# Reshaping a nanobody against a SocA-like Panacea domain

The target is an antitoxin SocA-like Panacea domain-containing protein from Bacillota: MTASALEVAKWFIKNDLDNPRNKYDGNMKIQKLLYFAQLIHLALYGDVLFDDPILAYENGSVVEHVRQRYKNDNSEFVAEAKNANIVLTDEEQNTLILTAEIFGKLSASELSDLNHLHRGWREALERSKRNGFHYRENGVISMTSVKNHDLEKVKQMLKAHQSTKQINDNCEVINGTTFYYDPRELTITDEIISILESFRGTESAYSISLDENREIVIY

The starting binder is a nanobody: EVQLVESGGGLVQAGDSLRLSCTASGRTSSILNMAWFRQAPGKEREFVSVISKIVGITDYADSVRGRFSISADSAKNTVYLQMNSLKPEDTAVYYCAVSNSFDLKRARRENYINHWGQGTQVTVSS

Modelled complex:
């Protein structure tokens, strides 16, 4: 079952990735995250994450239905997302977690700058401009063009991200939270991973160690 | 469902080389890492090597680093393990393994392995 762009957007909102949350900046960031999530899914699995068309606008890629919903029904849409039971396949969830890890801390402006480097976007934008007029409906970003010209850029970002995780022998990254430890003191076991997966905190990073009873302390 | 078929095991002498291969079939689109594990008689199964299917990054257990080389043919969903300078302590059943996690650290741990092959015997005589 292919996710809808609306469901993906709700996942981003539920995870507070539409920051700052306002009709312009939050919307712009959601639109770029939708674009990069689609490209990550293509890079990992060879298939689209969602079937909704992605249009090329001057400030980057846009899924119009989601843009209008966020702009016009912001409070309702945010409440809907926060209360949603979003059901995703394992592949879809993996894609969204990676999108959040790689792109979630970037501003809408930074994401727009990255999107502007992509040939698929530029070609679609040019198709939308004919004889001095803008026909945005003609500016659908071609997934074939993306596969041929832009996907390698996303694979290089995935490679950099995977390399960073591999180098950090003194930490575990779980659900976007980083847990530092001394590997001479603590060996990461399946039980420890389960504890970390259930941990709910407000910080982006923590330390783990053993107390005098050899039980895990997260601080 | 994913099925993994290993081949290339056998009996060799210390110092020899051997090449293992493993082909994944079925619903392989979810596979992000392909790995080799091994289990010597009377010991727990241990990690040997892993390769990222999409981006090609590799990692190795310290006991084999510099002697073993992992590679993949992503178009064929096939992973290879080139084992050089074999030692009697390399004697084990070698298992092909796959993980749906993008994280290479997780693919080193048995509980993050989604599918296992049947194993192929490698015996290194003195």
């Amino acid at each position: 079952m292919t996710a809808s762009a609306l469901e993906v957007a709700k996942w981003f909102i539920k995870n507070d990735l539409d920051n700052p949350r306002n009709k312009y900046d939050g919307n712009m960031k959601i639109q770029k995250l939708l674009y990069f999530a689609q490209l990550i899914h293509l890079a990992l699995y060879g298939d689209v994450l969602f079937d909704d068309p992605i249009l090329a606008y001057e400030n980057g890629s846009v899924v119009e239905h989601v843009r209008q919903r966020y702009k016009n029904d912001n409070s309702e849409f945010v409440a809907e997302a926060k209360n949603a039971n979003i059901v995703l396949t394992d592949e879809e969830q993996n894609t969204l977690i990676l999108t959040a890890e790689i792109f979630g801390k970037l501003s809408a402006s930074e994401l727009s700058d990255l999107n502007h480097l992509h040939r698929g976007w530029r070609e679609a934008l040019e198709r939308s401009k004919r004889n001095g007029f803008h026909y945005r409906e003609n500016g659908v970003i071609s997934m074939t063009s993306v596969k041929n010209h832009d996907l390698e850029k996303v694979k290089q970002m995935l490679k950099a991200h995977q390399s960073t995780k591999q180098i950090n022998d003194n930490c575990e990254v779980i659900n976007g939270t980083t847990f530092y430890y001394d590997p001479r003191e603590l060996t990461i076991t399946d039980e420890i991973i389960s504890i970390l997966e259930s941990f709910r905190g407000t910080e982006s990073a923590y330390s783990i160690s053993l107390d005098e009873n050899r039980e895990i302390v997260i601080y | 469902e994913v099925q993994l078929v290993e081949s290339g095991g056998g009996l060799v002498q210390a110092g020899d080389s051997l090449r293992l291969s493993c082909t994944a079939s079925g619903r392989t689109s979810s596979i992000l890492n392909m790995a080799w594990f091994r289990q010597a008689p009377g010991k727990e199964r241990e990690f040997v090597s892993v390769i990222s299917k999409i981006v090609g990054i590799t990692d190795y257990a310290d006991s084999v680093r510099g002697r073993f080389s992992i590679s993949a043919d992503s178009a064929k969903n096939t992973v290879y393990l080139q084992m050089n300078s074999l030692k009697p302590e390399d004697t084990a059943v070698y298992y092909c393994a796959v993980s749906n996690s993008f994280d290479l650290k997780r693919a080193r741990r048995e509980n993050y392995i989604n599918h296992w092959g049947q194993g192929t015997q490698v015996t290194v005589s003195s």

The site combines helical residues, including the target's Leu44, Tyr45, Leu158 and Gln162, with the loop from Lys165 to Asp169 and the strand around Glu172. The nanobody reaches it with all three binding loops, CDR1, CDR2 and CDR3. Numbering runs sequentially along each chain, without an antibody scheme.

Every structure and binding effect here is computed, not measured. Each trial mutates the parent, meaning the best design so far.

## Trial 1: V55L and L104I

What comes of two conservative swaps, in CDR2 and CDR3?

Prediction: The pair is predicted to boost binding and becomes the parent. Val55 lay against the target's Lys159, whereas the longer Leu55 reaches Lys155 and Leu158, plausibly a better hydrophobic fit. Ile104 keeps leucine's contact with the target's Gln162 and adds a backbone hydrogen bond to it. The binder's Arg106 and Tyr112 also engage the target's Glu172. Neither mutation can be credited alone.

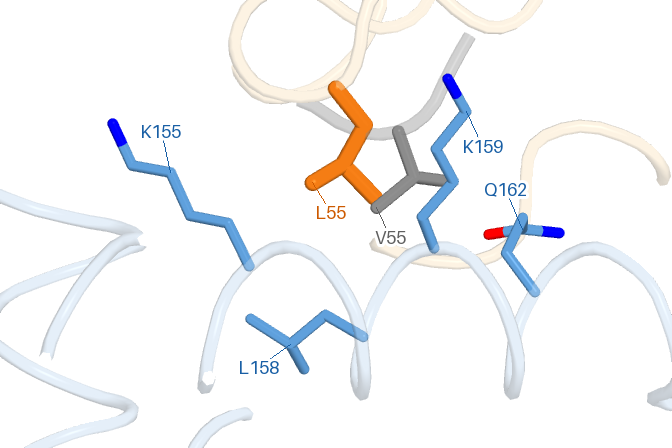
V55L near the target's Lys155, Leu158 and Lys159, with the old side chain gray, the new one orange and target residues blue. These views use one predicted model apiece and draw its polar contacts as dashes; the text goes by what most predictions agree on, which may be fewer bonds.

## Trial 2: I54L, F102N and K105Y

How do one CDR2 and two CDR3 mutations fare together?

Prediction: The modelled interface deteriorates sharply, with no reliable pose. In the parent, Ile54 touches the target's Lys155, Lys105 touches its Ile167, and Phe102 nestles among its Leu44, Leu98, Leu158 and Gln162. Small, polar asparagine seems ill suited to that leucine-rich patch, though the other mutations may contribute.

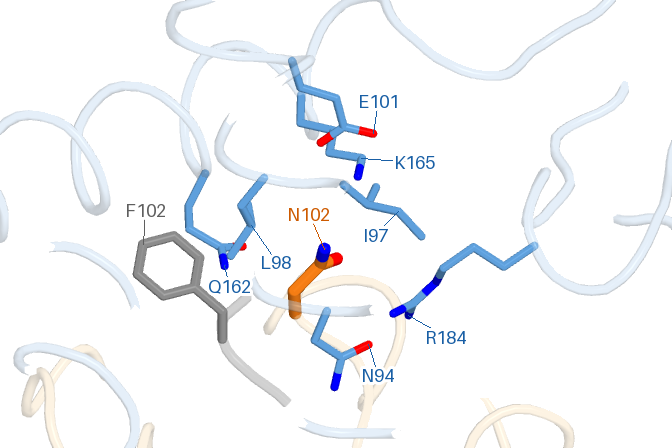
F102N with the target's Leu98, Gln162 and neighbors.

## Trial 3: L32Y, F102W and R106L

What about larger aromatics in CDR1 and CDR3, plus a leucine?

Prediction: A large predicted loss, and the binder cannot be placed with confidence. Bigger rings may crowd the target's Leu44, which both Leu32 and Phe102 contact in the parent. Leucine at 106 also cannot form arginine's salt bridge to the target's Glu172.

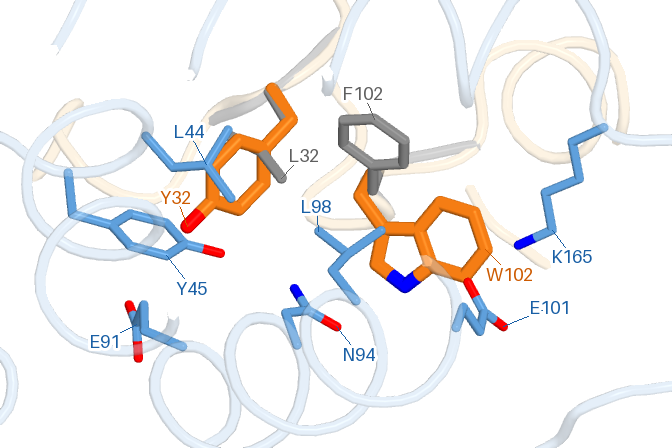
F102W and L32Y laid onto the parent's pose, near the target's Leu44, Tyr45 and Leu98.

## Trial 4: N111W and Y112W

What do adjacent tryptophans do in CDR3?

Prediction: They are predicted to be harmless but no real help, so the parent stays. Position 111 trades the target's Ile193 for Asp182. Trp112 loses tyrosine's hydrogen bond to the target's Glu172, and the binder's Arg106 lets go of it too. The new packing may offset these losses.

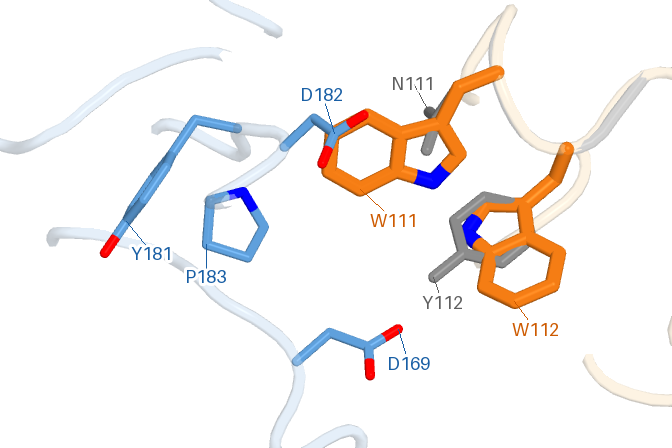
N111W and Y112W near the target's Tyr181 and Asp182, with the old binder laid onto the new pose.

## Trial 5: S30Y, L32R and L55E

How does the design respond to a tyrosine and two charges across CDR1 and CDR2?

Prediction: It is expected to be a far weaker binder, and no trustworthy pose emerges. The parent's Ser30 hydrogen-bonds to the target's Glu91, Leu32 rests on Leu44 and Tyr45, and Leu55 on Lys155 and Leu158. Placing charges against these largely greasy surfaces is probably costly.

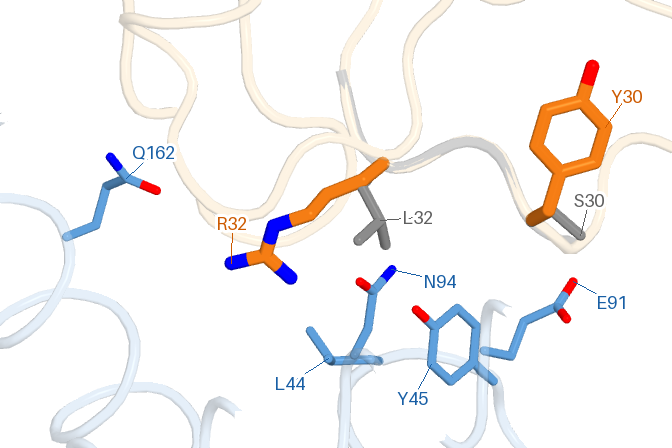
S30Y and L32R laid onto the parent's pose, near the target's Leu44, Tyr45 and Glu91.

## Trial 6: R106G

What happens when this CDR3 side chain is removed?

Prediction: The mutation is predicted to diminish binding. Glycine makes no lasting contact, so the salt bridge to the target's Glu172 disappears, along with the hydrogen bond from the binder's Tyr112 to that glutamate. A positive charge appears useful here.

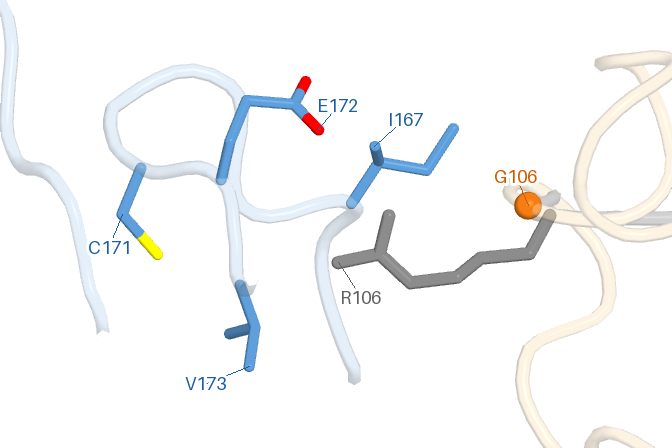
R106G beside the target's Cys171, Glu172 and Val173.

## Trial 7: K105N

How does a shorter, neutral residue fare at this CDR3 position?

Prediction: The modelled interface improves, and Asn105 is carried forward. Like lysine, it sits against the target's Ile167, but it adds a hydrogen bond to the backbone of Lys165. A compact amide suits exposed backbone, and shedding a positive charge near a target lysine may also help.

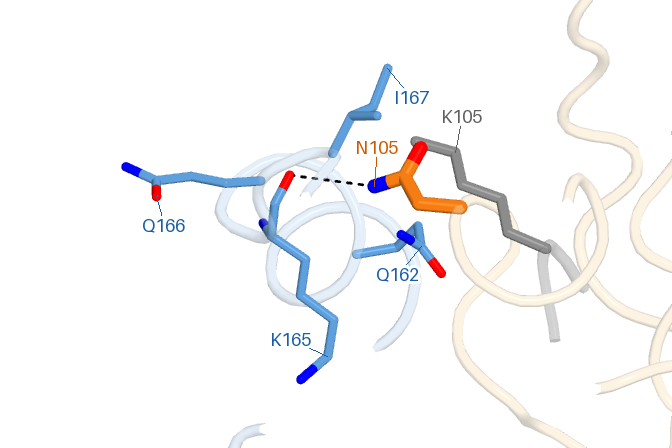
K105N with the target's Lys165, Gln166 and Ile167.

## Trial 8: D103Q

What if an acid in CDR3 becomes a longer amide?

Prediction: A predicted loss. Gln103 still lies against the target's Lys165 but lacks aspartate's hydrogen bond to Gln162. New hydrogen bonds elsewhere do not compensate, suggesting that the short, negative side chain fits better between these residues.

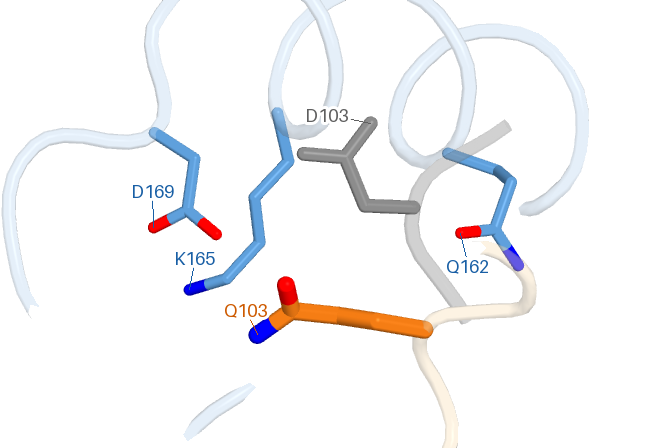
D103Q near the target's Gln162 and Lys165.

## Trial 9: L55F and I57Q

What follows from an aromatic and an amide in CDR2?

Prediction: The pair is predicted to be very harmful, leaving no dependable pose. The parent's Leu55 and Ile57 cover a target helix at Lys155, Leu158, Lys159 and Gln162. Phenylalanine may be too bulky there, or glutamine too polar for the hydrocarbon stem of Lys159.

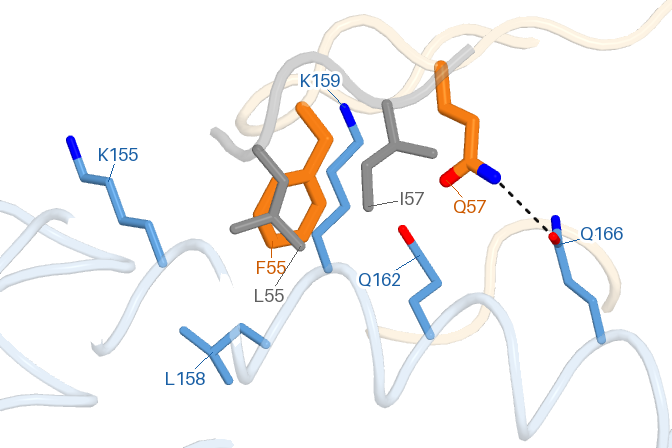
L55F and I57Q by the target's Leu158, Lys159 and Gln162.

## Trial 10: N100L, S101R and N111G

How do these three CDR3 mutations play out?

Prediction: A predicted gain, and all three enter the parent. Ser101 had no stable contact. Arg101 forms salt bridges with the target's Asp190 and Glu197, hydrogen-bonds to Asn94, Ser194 and the Asp190 backbone, and leans on Ile193. Its long, positive side chain is a natural match for this acidic patch.

Leu100 makes a backbone hydrogen bond to the target's Asn94, which asparagine only grazed. Gly111 replaces asparagine's bond to the target's Ile188 backbone with a backbone-to-backbone bond to Asp190. This trial cannot separate their contributions.

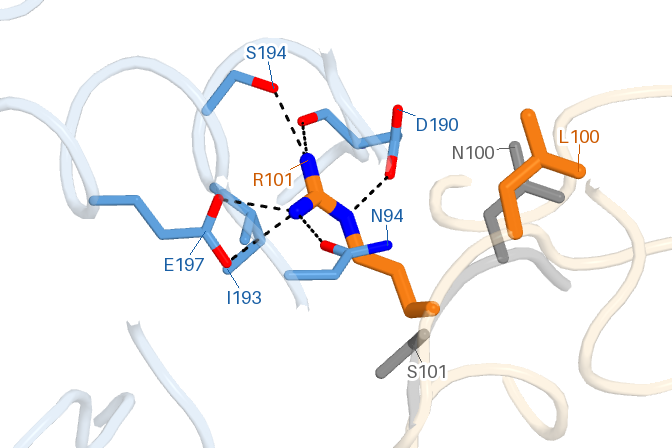
S101R and N100L with the target's Asn94, Asp190, Ser194 and Glu197.

## Trial 11: R101P, R106P and Y112D

What do two prolines and an aspartate do to CDR3?

Prediction: Binding is predicted to diminish severely, and the pose becomes uncertain. The prolines remove the charges that paired with the target's Asp190, Glu197 and Glu172, and may distort the loop. Aspartate puts a negative charge where Tyr112 bonded to Glu172 and covered the target's Ile188 and Ile193.

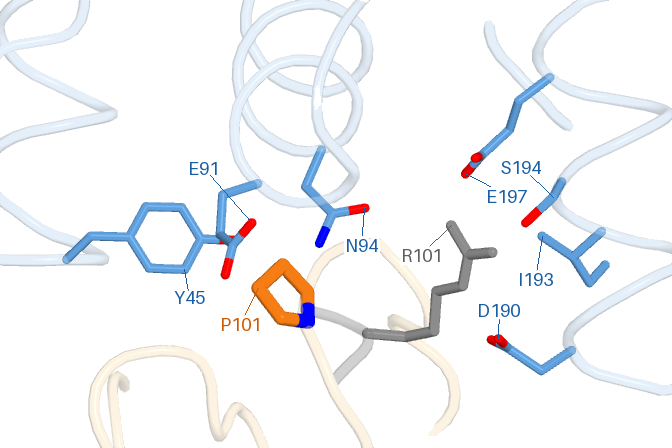
R101P laid onto the parent's pose, near the target's Asp190, Ile193 and Glu197.

## Trial 12: R106W

How does a large aromatic fare at this CDR3 position?

Prediction: This variant is expected to be a weaker binder. Arginine paired with the target's Glu172 and lay against Ile193, while tryptophan merely brushes Ser207. The binder's Arg101 also loses its hold on Asp190 and Ser194. Together with R106G, this suggests that bulk cannot replace the charge.

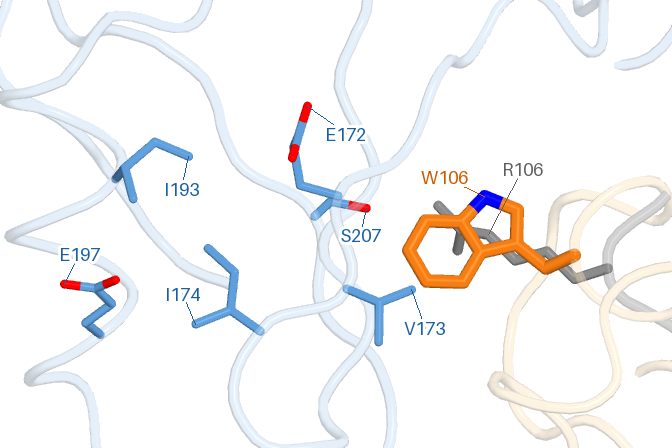
R106W near the target's Glu172, Ile193 and Ser207.

## Trial 13: I104A

What is the effect of trimming this CDR3 residue to a methyl group?

Prediction: The modelled interface deteriorates greatly. Ala104 keeps the backbone hydrogen bond to the target's Gln162 but no longer packs against it. The binder's Asp103 and Tyr112 lose hydrogen bonds, and Arg106 approaches the like-charged target Lys165. Isoleucine may brace the loop, since its direct contact seems too small to explain the drop.

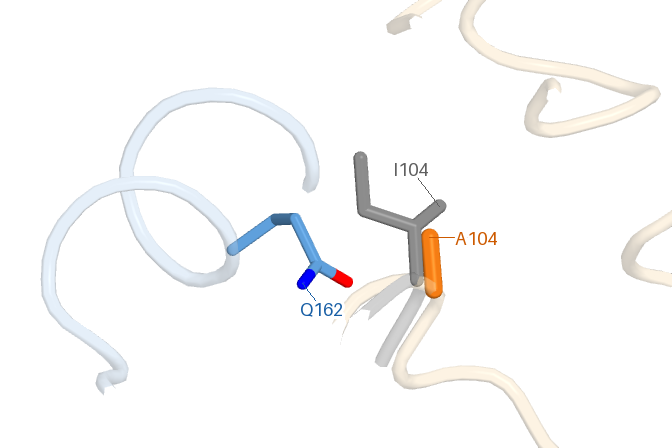
I104A beside the target's Gln162.

## Trial 14: L55I and G111T

What comes of β-branched residues in CDR2 and CDR3?

Prediction: A large predicted loss. Ile55 retains leucine's contacts with the target's Leu158 and Lys159 and adds Gln162. Thr111 loses glycine's backbone bond to the target's Asp190, and the binder's Arg101 loses hydrogen bonds nearby. That points toward position 111, though neither mutation is tested alone.

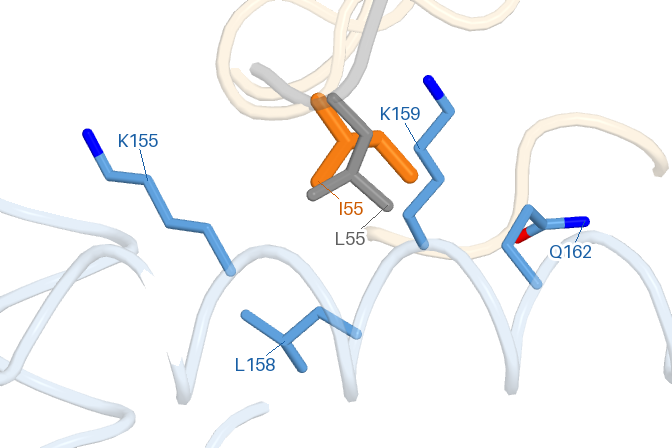
L55I with the target's Leu158, Lys159 and Gln162.

## Trial 15: I57V, G111D and N114Y

How does a smaller CDR2 residue combine with two mutations late in CDR3?

Prediction: The combination is predicted to be very harmful, and the binder shifts position. Val57 keeps the target's Lys159 but no longer reaches Gln162. Asp111 and Tyr114 lose their predecessors' hydrogen bonds to the target's Asp190, and the binder's Arg101 loses its salt bridge there. Repulsion between the aspartates may contribute.

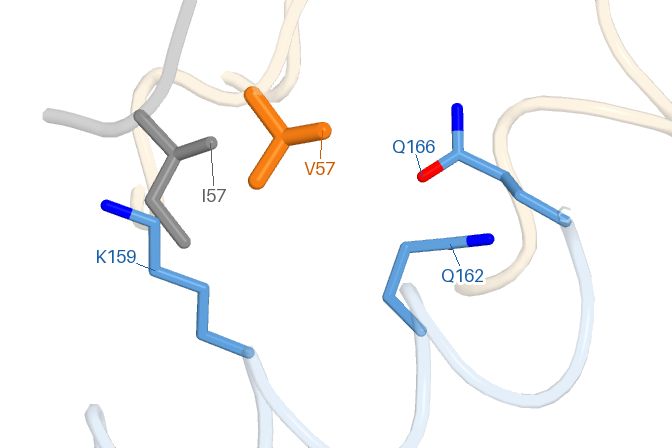
I57V near the target's Lys159, Gln162 and Gln166.

## Trial 16: R101T

What happens with a small polar residue at this CDR3 position?

Prediction: The mutation is predicted to diminish binding. Threonine, like the original serine, finds no steady partner, and arginine's network with the target's Asn94, Asp190, Ser194 and Glu197 vanishes. This isolates Arg101 as a contributor, probably through both reach and charge.

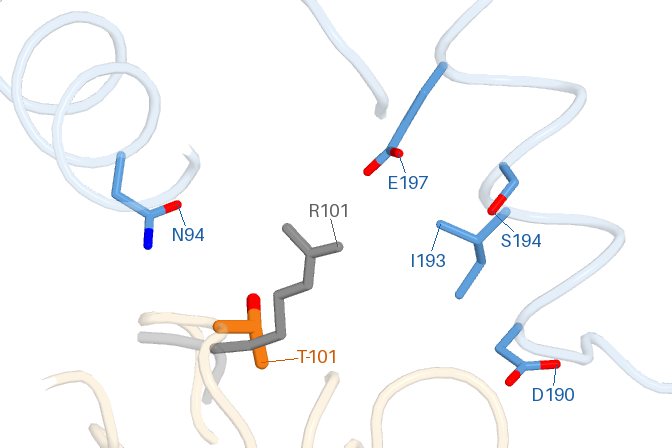
R101T with the target's Asn94, Asp190 and Glu197.

## Trial 17: S30F, L55V and I104T

What does one mutation in each CDR do?

Prediction: The variant is expected to be a much weaker binder, with no convincing pose. Phenylalanine adds bulk where Ser30 skimmed the target's Tyr45 and Glu91. Valine shortens the side chain facing Leu158 and Lys159, and threonine is smaller and more polar against Gln162. The starting design docked with Val55, so that reversion alone seems an unlikely explanation.

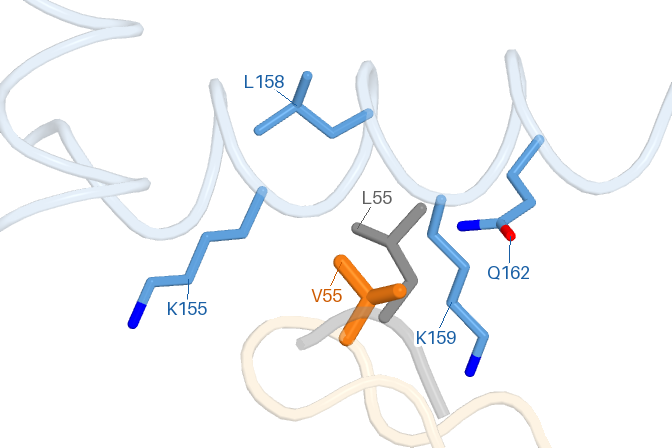
L55V near the target's Lys155, Leu158 and Lys159.

## What this target wants from a binder

The best design comes from trial 10 and carries V55L, N100L, S101R, L104I, K105N and N111G. Its modelled interface is confident, and it is predicted to bind far better than the start.

Final sequence: EVQLVESGGGLVQAGDSLRLSCTASGRTSSILNMAWFRQAPGKEREFVSVISKILGITDYADSVRGRFSISADSAKNTVYLQMNSLKPEDTAVYYCAVSLRFDINRARREGYINHWGQGTQVTVSS

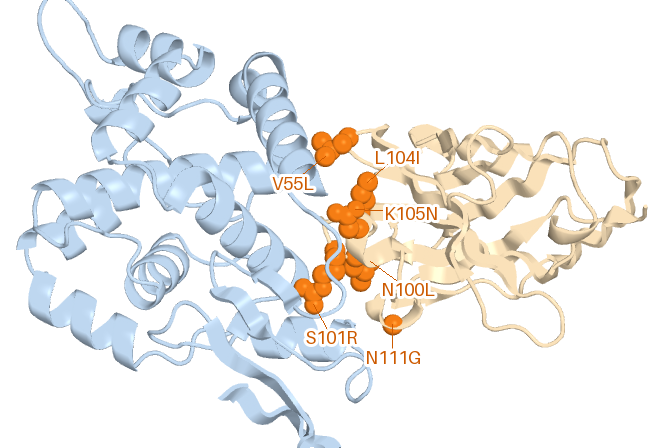
The final complex, with the target pale blue, the binder pale orange and side chains that differ from the start as orange spheres.

The predictions favor a hydrophobic core, with the binder's Phe102 among the target's Leu44, Leu98 and Leu158, flanked by aliphatic residues at binder positions 32, 54, 55 and 57. Support for these comes from contacts and combined mutations.

Single mutations make a firmer case in CDR3. They favor long, positive side chains at 101 and 106, facing the target's Asp190, Glu197 and Glu172. Along the target's Gln162 to Ile167 stretch, they favor a short acid at 103, a sizeable aliphatic residue at 104 and a small amide at 105. The binder's Gly111 and Asn114 also bond to Asp190, though neither is tested alone.

The predictions argue against removing either arginine or shrinking Ile104. More tentatively, they discourage charges or extra bulk in the hydrophobic core, and threonine or aspartate in place of Gly111.